The target is chorismate mutase from Thermotogae.

Target sequence: MKAIRGATSIEKDCQEEIRDSVIELMEEIFSRNEITELHSVIFTVTNDITSYNPATAFRKVFNQSDVALLCLYEASFENSPGGIIRVLLHCESETKNFVYLRRAKNLRPDKVQAGDSKA

Starting minibinder sequence: GETVRIEPKNVAELVDALNEVVERDAETGRISTVVASWRPKDEDEREAAAWLIAAFRANGIELRIH

The two are predicted to dock like this:
Amino acid sequence: MKAIRGATSIEKDCQEEIRDSVIELMEEIFSRNEITELHSVIFTVTNDITSYNPATAFRKVFNQSDVALLCLYEASFENSPGGIIRVLLHCESETKNFVYLRRAKNLRPDKVQAGDSKA
Amino acid sequence: GETVRIEPKNVAELVDALNEVVERDAETGRISTVVASWRPKDEDEREAAAWLIAAFRANGIELRIH
Repeated sequence: MKAIRGATSIEKDCQEEIRDSVIELMEEIFSRNEITELHSVIFTVTNDITSYNPATAFRKVFNQSDVALLCLYEASFENSPGGIIRVLLHCESETKNFVYLRRAKNLRPDKVQAGDSKA
Repeated sequence: GETVRIEPKNVAELVDALNEVVERDAETGRISTVVASWRPKDEDEREAAAWLIAAFRANGIELRIH
């Protein structure tokens, strides 16, 4: 069983943009990973995302009625980036490729640490 | 605050049970702690546990996983 992480961003708190961003993120995750069974999907959103639940978007678009789903708010501080949707998948997969899209590219754990590993 | 105890057998049951807690807390506002009798089996499950604990704390709920 593998834990696969991802994140993306939205610019406008509206259903269409939230749905489109979830589709983009999840399609890229499924494209980059050989997932044979999906057990759970956990979303977090920043507090400025209020208009639509990304877990609802995922369930409706990907017909995933049997997958365990959860959506939580992430902690928000004065300088925290807004419009962020994060996801954690638990699945059976041959690969473990994390996906960070749009403004969330700055949230990649390996990108934050890449310079430190060469020092 | 109320403490909820759950005994999930796997990560999918854990996530389903946690979602039910979140939905109940949205209606009552009384849940402060969840104690989950679930032992992570590997590094990926331990990472999930850490991520869930942090996310639940951000939502005002202390999640304990044993």

All structures and outcomes here are computed predictions, not experimental measurements.

## Design 1: W51Y

Trp51, on the binder's second helix, lies against target strand residues Ile42, Thr44, Arg86 and Leu88. With W51Y installed, the design is predicted to be a superior binder. Tyr51 loses Arg86, keeps the other three contacts and hydrogen bonds to Thr44, while the backbone of binder Asp44 gains a hydrogen bond to target His90. The smaller ring may fit this patch better. This design becomes the parent, the best so far, on which further mutations are made.

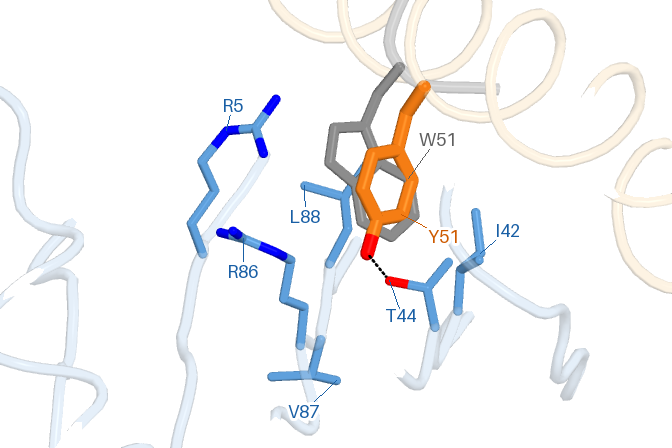
W51Y, with the old side chain in gray, the new one in orange and target residues including Ile42, Thr44 and Leu88 in blue. In every panel, a dashed line is a polar contact in that particular model; the discussion ignores those that don't recur across predictions.

## Design 2: V22A

Val22, on the binder's first helix, rests on target Leu70. Carrying V22A, the binder is expected to bind much less readily than the parent. Ala22 only grazes target Leu70 and Leu72, suggesting that a methyl group is too small to cover these hydrophobic side chains. Val22 stays.

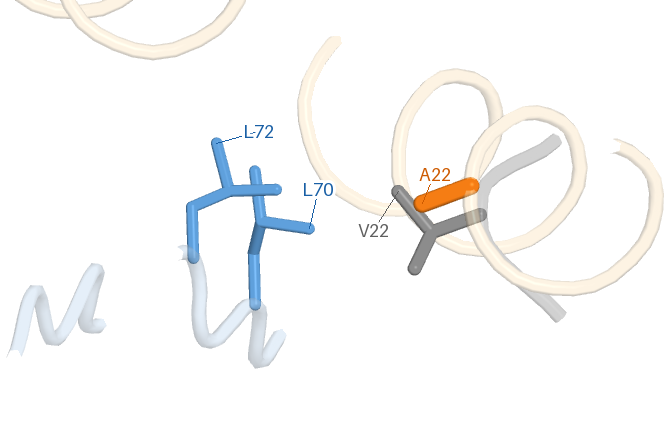
V22A beside target Leu70 and Leu72.

## Design 3: N19D and R24E

On the binder's first helix, Asn19 touches target Leu70, while Arg24 has no lasting contact with the target. Together, N19D and R24E likely make a tighter binder than the parent. Asp19 still meets Leu70, Glu24 stays off the interface, and binder Glu47 gains contact with target Leu88. Both mutations make the binder more negative, but the contacts offer no clear explanation and neither mutation can be credited alone. The pair is carried forward.

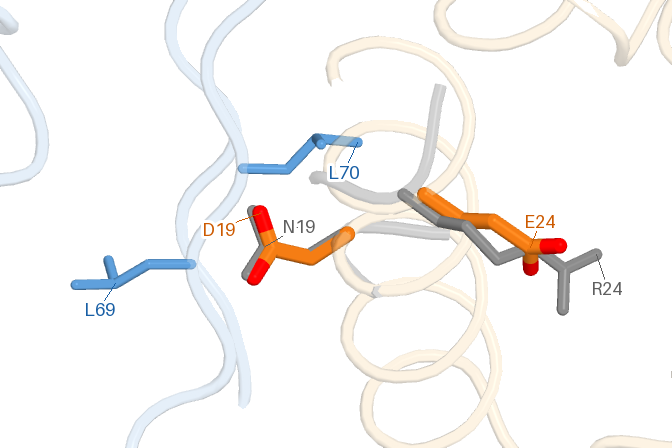
N19D and R24E, shown with target Leu69 and Leu70.

## Design 4: N59Y

Asn59, on the binder's second helix, sits against target Leu72 and Tyr73 and hydrogen bonds to the Tyr73 backbone. The prediction for the N59Y variant is that it binds far worse than the parent. Tyr59 keeps Leu72 and the hydrogen bond but no longer lies against Tyr73, and binder Glu47 loses target Leu88. The ring may be too bulky to settle along this strand. The parent is kept.

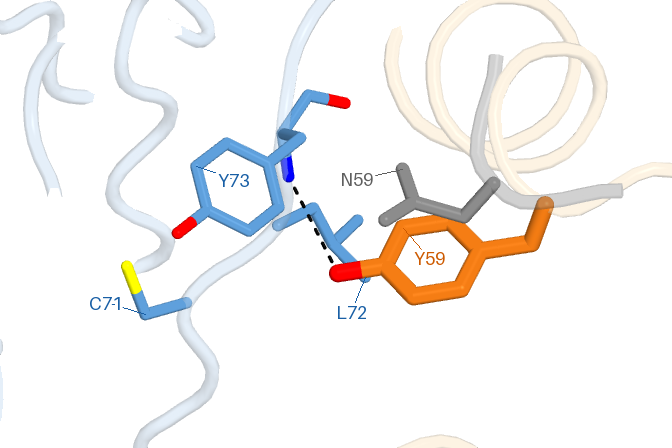
N59Y with target Cys71, Leu72 and Tyr73.

## Design 5: N59L

The same binder Asn59, which contacts target Leu72 and Tyr73, now becomes leucine. If N59L is made, the binder is predicted to bind far worse than the parent. Leu59 only brushes Leu72, and its side chain cannot hydrogen bond to the Tyr73 backbone. Elsewhere, binder Ala48 gains target His90 and binder Glu47 loses target Leu88. A similar size without the polar amide appears insufficient, and Asn59 stays.

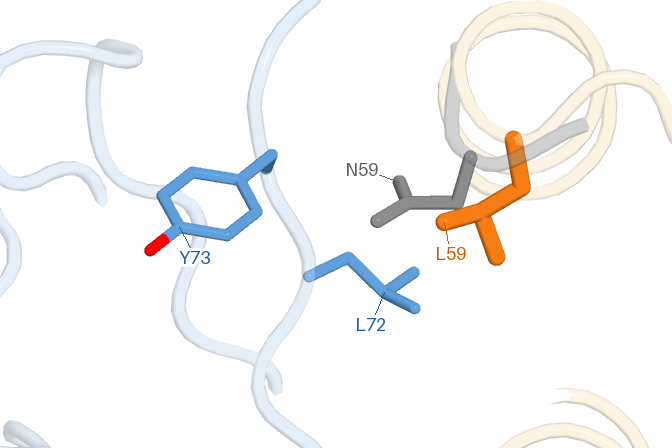
N59L next to target Leu72 and Tyr73.

## Design 6: E47D

Glu47, on the binder's second helix, touches target Arg5 and Leu88 and forms a salt bridge with Arg5. Versus the parent, the E47D variant is probably the weaker binder. Asp47 keeps the salt bridge but loses the packing against both residues, plausibly because it is one methylene shorter. Contacts gained by binder Val22 and Ala48, with target Leu70 and His90 respectively, do not compensate. The mutation is dropped.

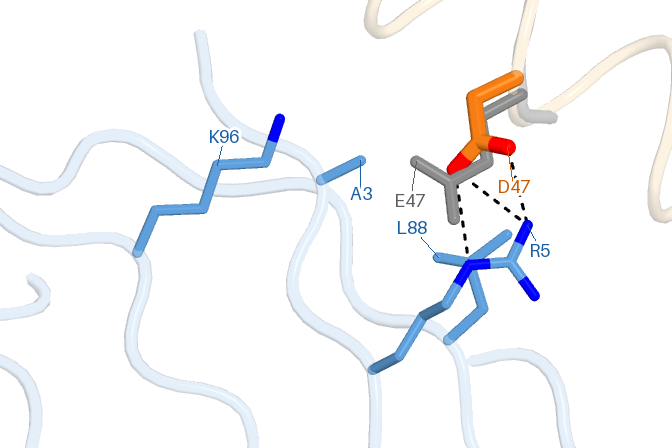
E47D among target Ala3, Arg5, Leu88 and Lys96.

## Design 7: A12S and E47P

Ala12, on the binder's first helix, touches target His39, and binder Glu47 engages target Arg5 and Leu88. With A12S and E47P installed, the design is expected to be far inferior to the parent. Ser12 hydrogen bonds to the His39 backbone, Pro47 hardly reaches Arg5, and binder Asp44 loses its backbone hydrogen bond to target His90. Proline removes the salt bridge and may distort the helix, though its effect is not separated from the serine's. Neither is kept.

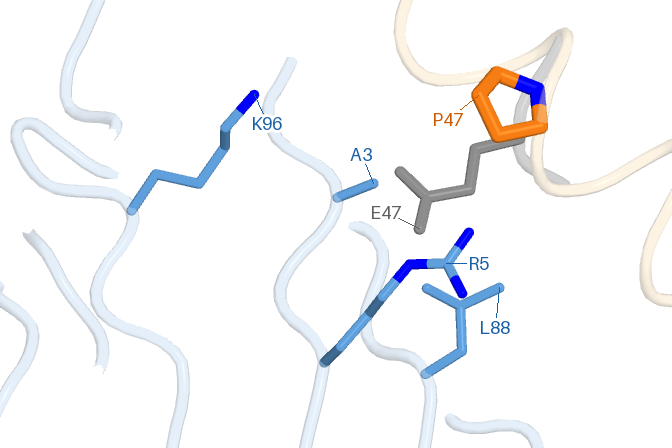
E47P with target Ala3, Arg5, Leu88 and Lys96.

## Design 8: Y51F

Binder Tyr51 covers target Ile42, Thr44 and Leu88 and hydrogen bonds to Thr44. Carrying Y51F, the binder is predicted to bind about as before. Phe51 makes the same three contacts without the hydrogen bond. This suggests that tyrosine's advantage over tryptophan comes from the fit of a single ring, with little owed to the hydroxyl. The parent retains Tyr51.

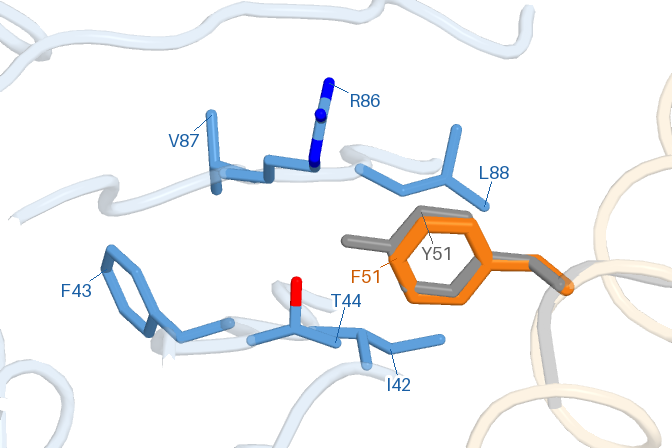
Y51F with target residues including Ile42, Thr44 and Leu88.

## Design 9: D19L

Asp19, on the binder's first helix, lies against target Leu70. D19L likely makes the design a much looser binder than the parent. The complex is no longer modelled reliably, so there are no contacts to explain the result. A hydrophobic neighbor on the target evidently does not guarantee that a hydrophobic replacement will help. Asp19 stays.

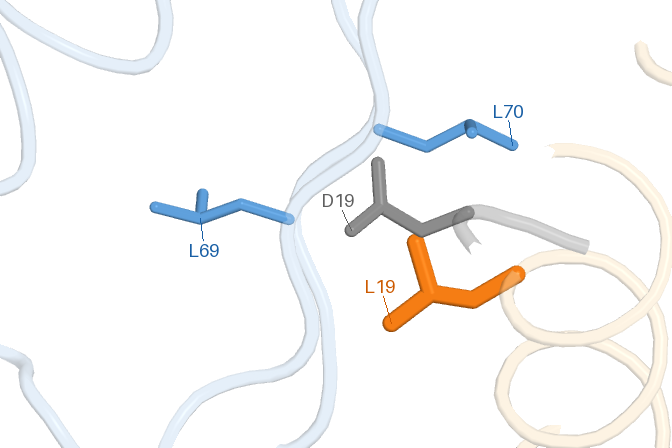
D19L beside target Leu69 and Leu70.

## Design 10: A48V

In the parent, Ala48 on the binder's second helix makes only glancing contact with target Leu88 and His90. For the A48V variant, the prediction is better binding. Val48 sits against both residues, and its two extra methyl groups probably fill spare room over the target's strands.

The surrounding interface also shifts. Binder Val22 gains target Leu72, binder Asp44 gains target Met1, and binder Glu47 forms a salt bridge with target Lys96. Binder Ala12 and Glu45 lose their packing against target His39 and Met1 respectively, and the Asp44 backbone loses its hydrogen bond to His90. This design becomes the parent.

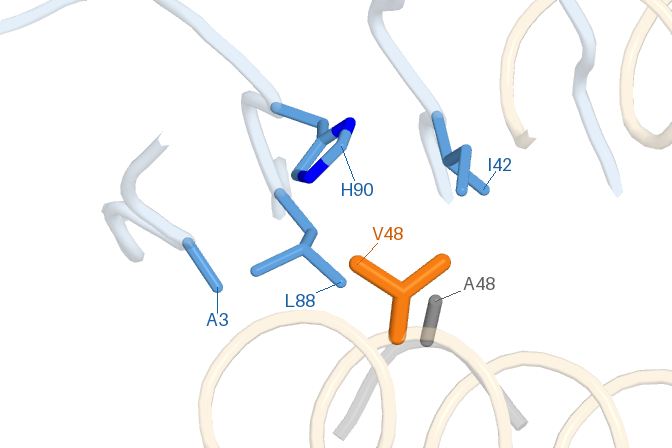
A48V among target Ala3, Ile42, Leu88 and His90.

## Design 11: V11M and L52E

Val11, on the binder's first helix, touches target His90, and Leu52, on its second, rests on target Ile42. If V11M and L52E are made, the binder is expected to bind far worse than the parent. No reliable bound arrangement emerges. Burying a charge against Ile42 is a plausible cause, but the longer methionine could also contribute. Both mutations are discarded.

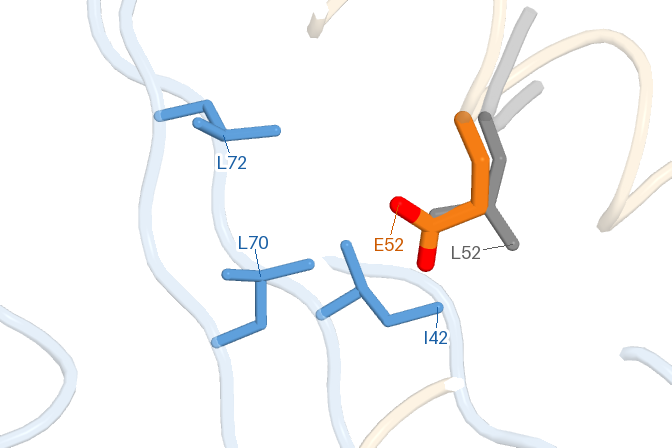
L52E with target Ile42, Leu70 and Leu72.

## Design 12: A12N

Binder Ala12 now only skims target His39, Ser40 and Ala68. Versus the parent, the A12N variant is probably about as good a binder. Asn12 hydrogen bonds to the backbones of target His39 and Asp66, while binder Asp19 loses target Leu70. The new bonds may do little more than replace bonds to water and offset the lost contact. Ala12 is retained.

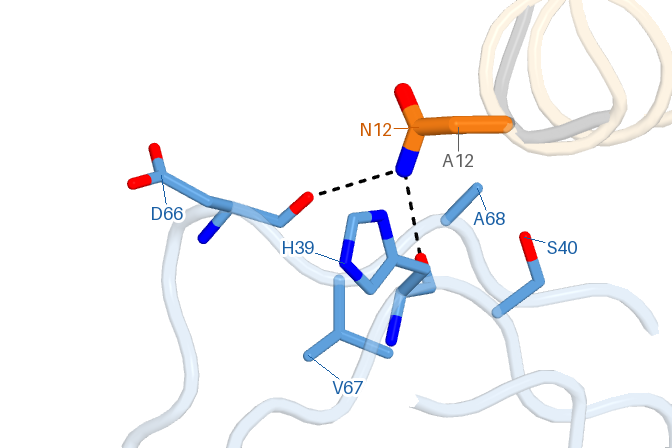
A12N with target residues including His39, Ser40, Asp66 and Ala68.

## Design 13: N59D

Binder Asn59 still lies against target Leu72 and Tyr73 and hydrogen bonds to the Tyr73 backbone. With N59D installed, the design is predicted to be inferior to the parent. Asp59 keeps Leu72 and a backbone hydrogen bond but, like tyrosine and leucine here, loses the packing against Tyr73. Binder Val22 and Phe56 also lose target Leu72 and Leu70 respectively. A small neutral amide seems to suit this strand better than a charged group, and Asn59 stays.

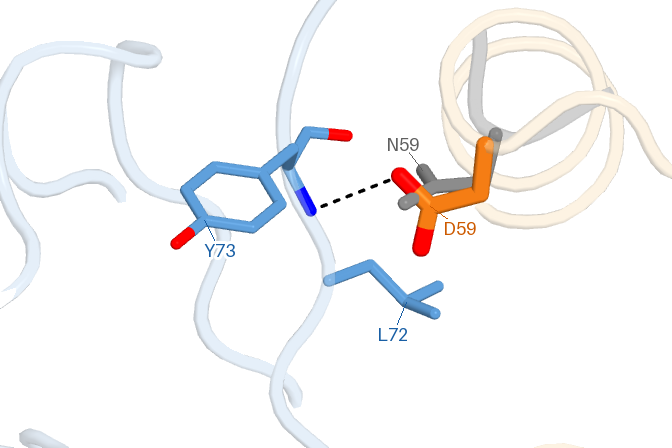
N59D beside target Leu72 and Tyr73.

## Design 14: D44W

Asp44, on the binder's second helix, touches target Met1, Lys2 and Ala3, hydrogen bonds to the Ala3 backbone and forms a salt bridge with target Lys96. Carrying D44W, the binder is expected to bind much less readily than the parent. It cannot be placed on the target with confidence. A large uncharged ring presumably cannot replace aspartate's polar interactions and may crowd the site. The parent is unchanged.

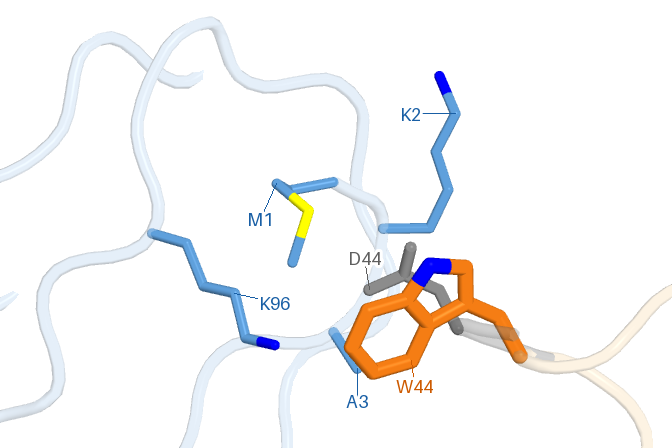
D44W with target Met1, Lys2, Ala3 and Lys96.

## Design 15: V48N

Binder Val48 sits against target Leu88 and His90. V48N likely makes the design a far looser binder than the parent. Asn48 keeps Leu88 and hydrogen bonds to target Arg5, but loses His90. Binder Val11 gains target Met1, while binder Asp44 loses target Met1, Lys2 and its hydrogen bond to Ala3. The new bond probably cannot repay the cost of putting an amide where nonpolar packing is favored. Val48 stays.

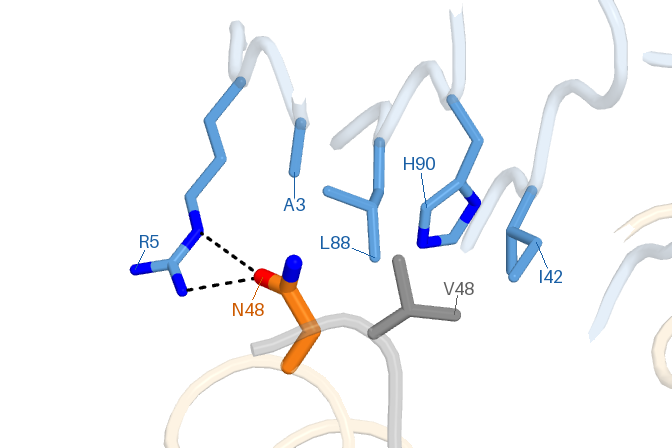
V48N with target residues including Arg5, Leu88 and His90.

## Design 16: E47D and A55Q

On the binder's second helix, Glu47 forms a salt bridge with target Lys96, and Ala55 touches target Leu72. The prediction for the variant with E47D and A55Q is that it binds far worse than the parent. Asp47 pairs with target Arg5 instead, and Gln55 reaches target Thr44 as well as Leu72. Binder Val22 and Ala58 lose target Leu72 and Glu74 respectively. E47D alone is unfavorable in an earlier parent, and the larger glutamine may add crowding, but its share is uncertain. Neither is kept.

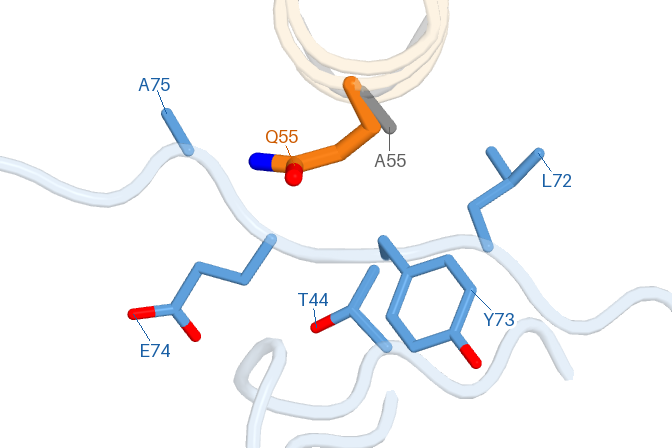
A55Q with target residues including Thr44, Leu72 and Glu74.

## The final design and what the target favors

The best is design 10, which carries N19D, R24E, A48V and W51Y. It is predicted to bind far better than the starting design, with a confidently modelled interface.

Final sequence: GETVRIEPKNVAELVDALDEVVEEDAETGRISTVVASWRPKDEDEREVAAYLIAAFRANGIELRIH

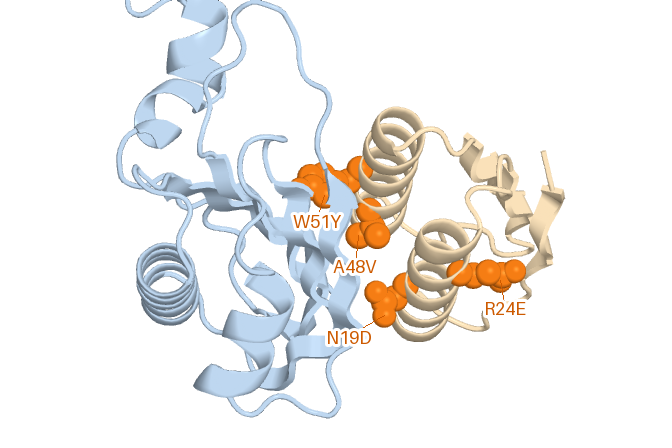
The whole final complex, with the target in pale blue, the binder in pale orange and side chains that differ from the start as orange spheres.

The predictions favor closely fitting nonpolar side chains over the target's strands. On the binder, this means valine at 48 against target Leu88 and His90, a single aromatic ring at 51 over target Ile42, Thr44 and Leu88, and valine rather than alanine at 22 near target Leu70 and Leu72. Binder Val11, Val15, Leu52, Ala55 and Phe56 extend this surface, though none is tested alone.

Around that core, the predictions favor specific polar residues on the binder: aspartate at 44 for target Ala3 and Lys96, glutamate at 47 within reach of target Arg5 or Lys96, and asparagine at 59 along target Tyr73. Binder Asp19 and Glu24 are favored as a pair, and position 12 tolerates asparagine.

The predictions disfavor leucine at binder position 19, tryptophan at 44, a shorter acid at 47, an amide at 48 and every replacement tried at 59. Proline at 47, a charge at 52 and extra bulk at 55 are also suspect, although that evidence comes only from paired mutations.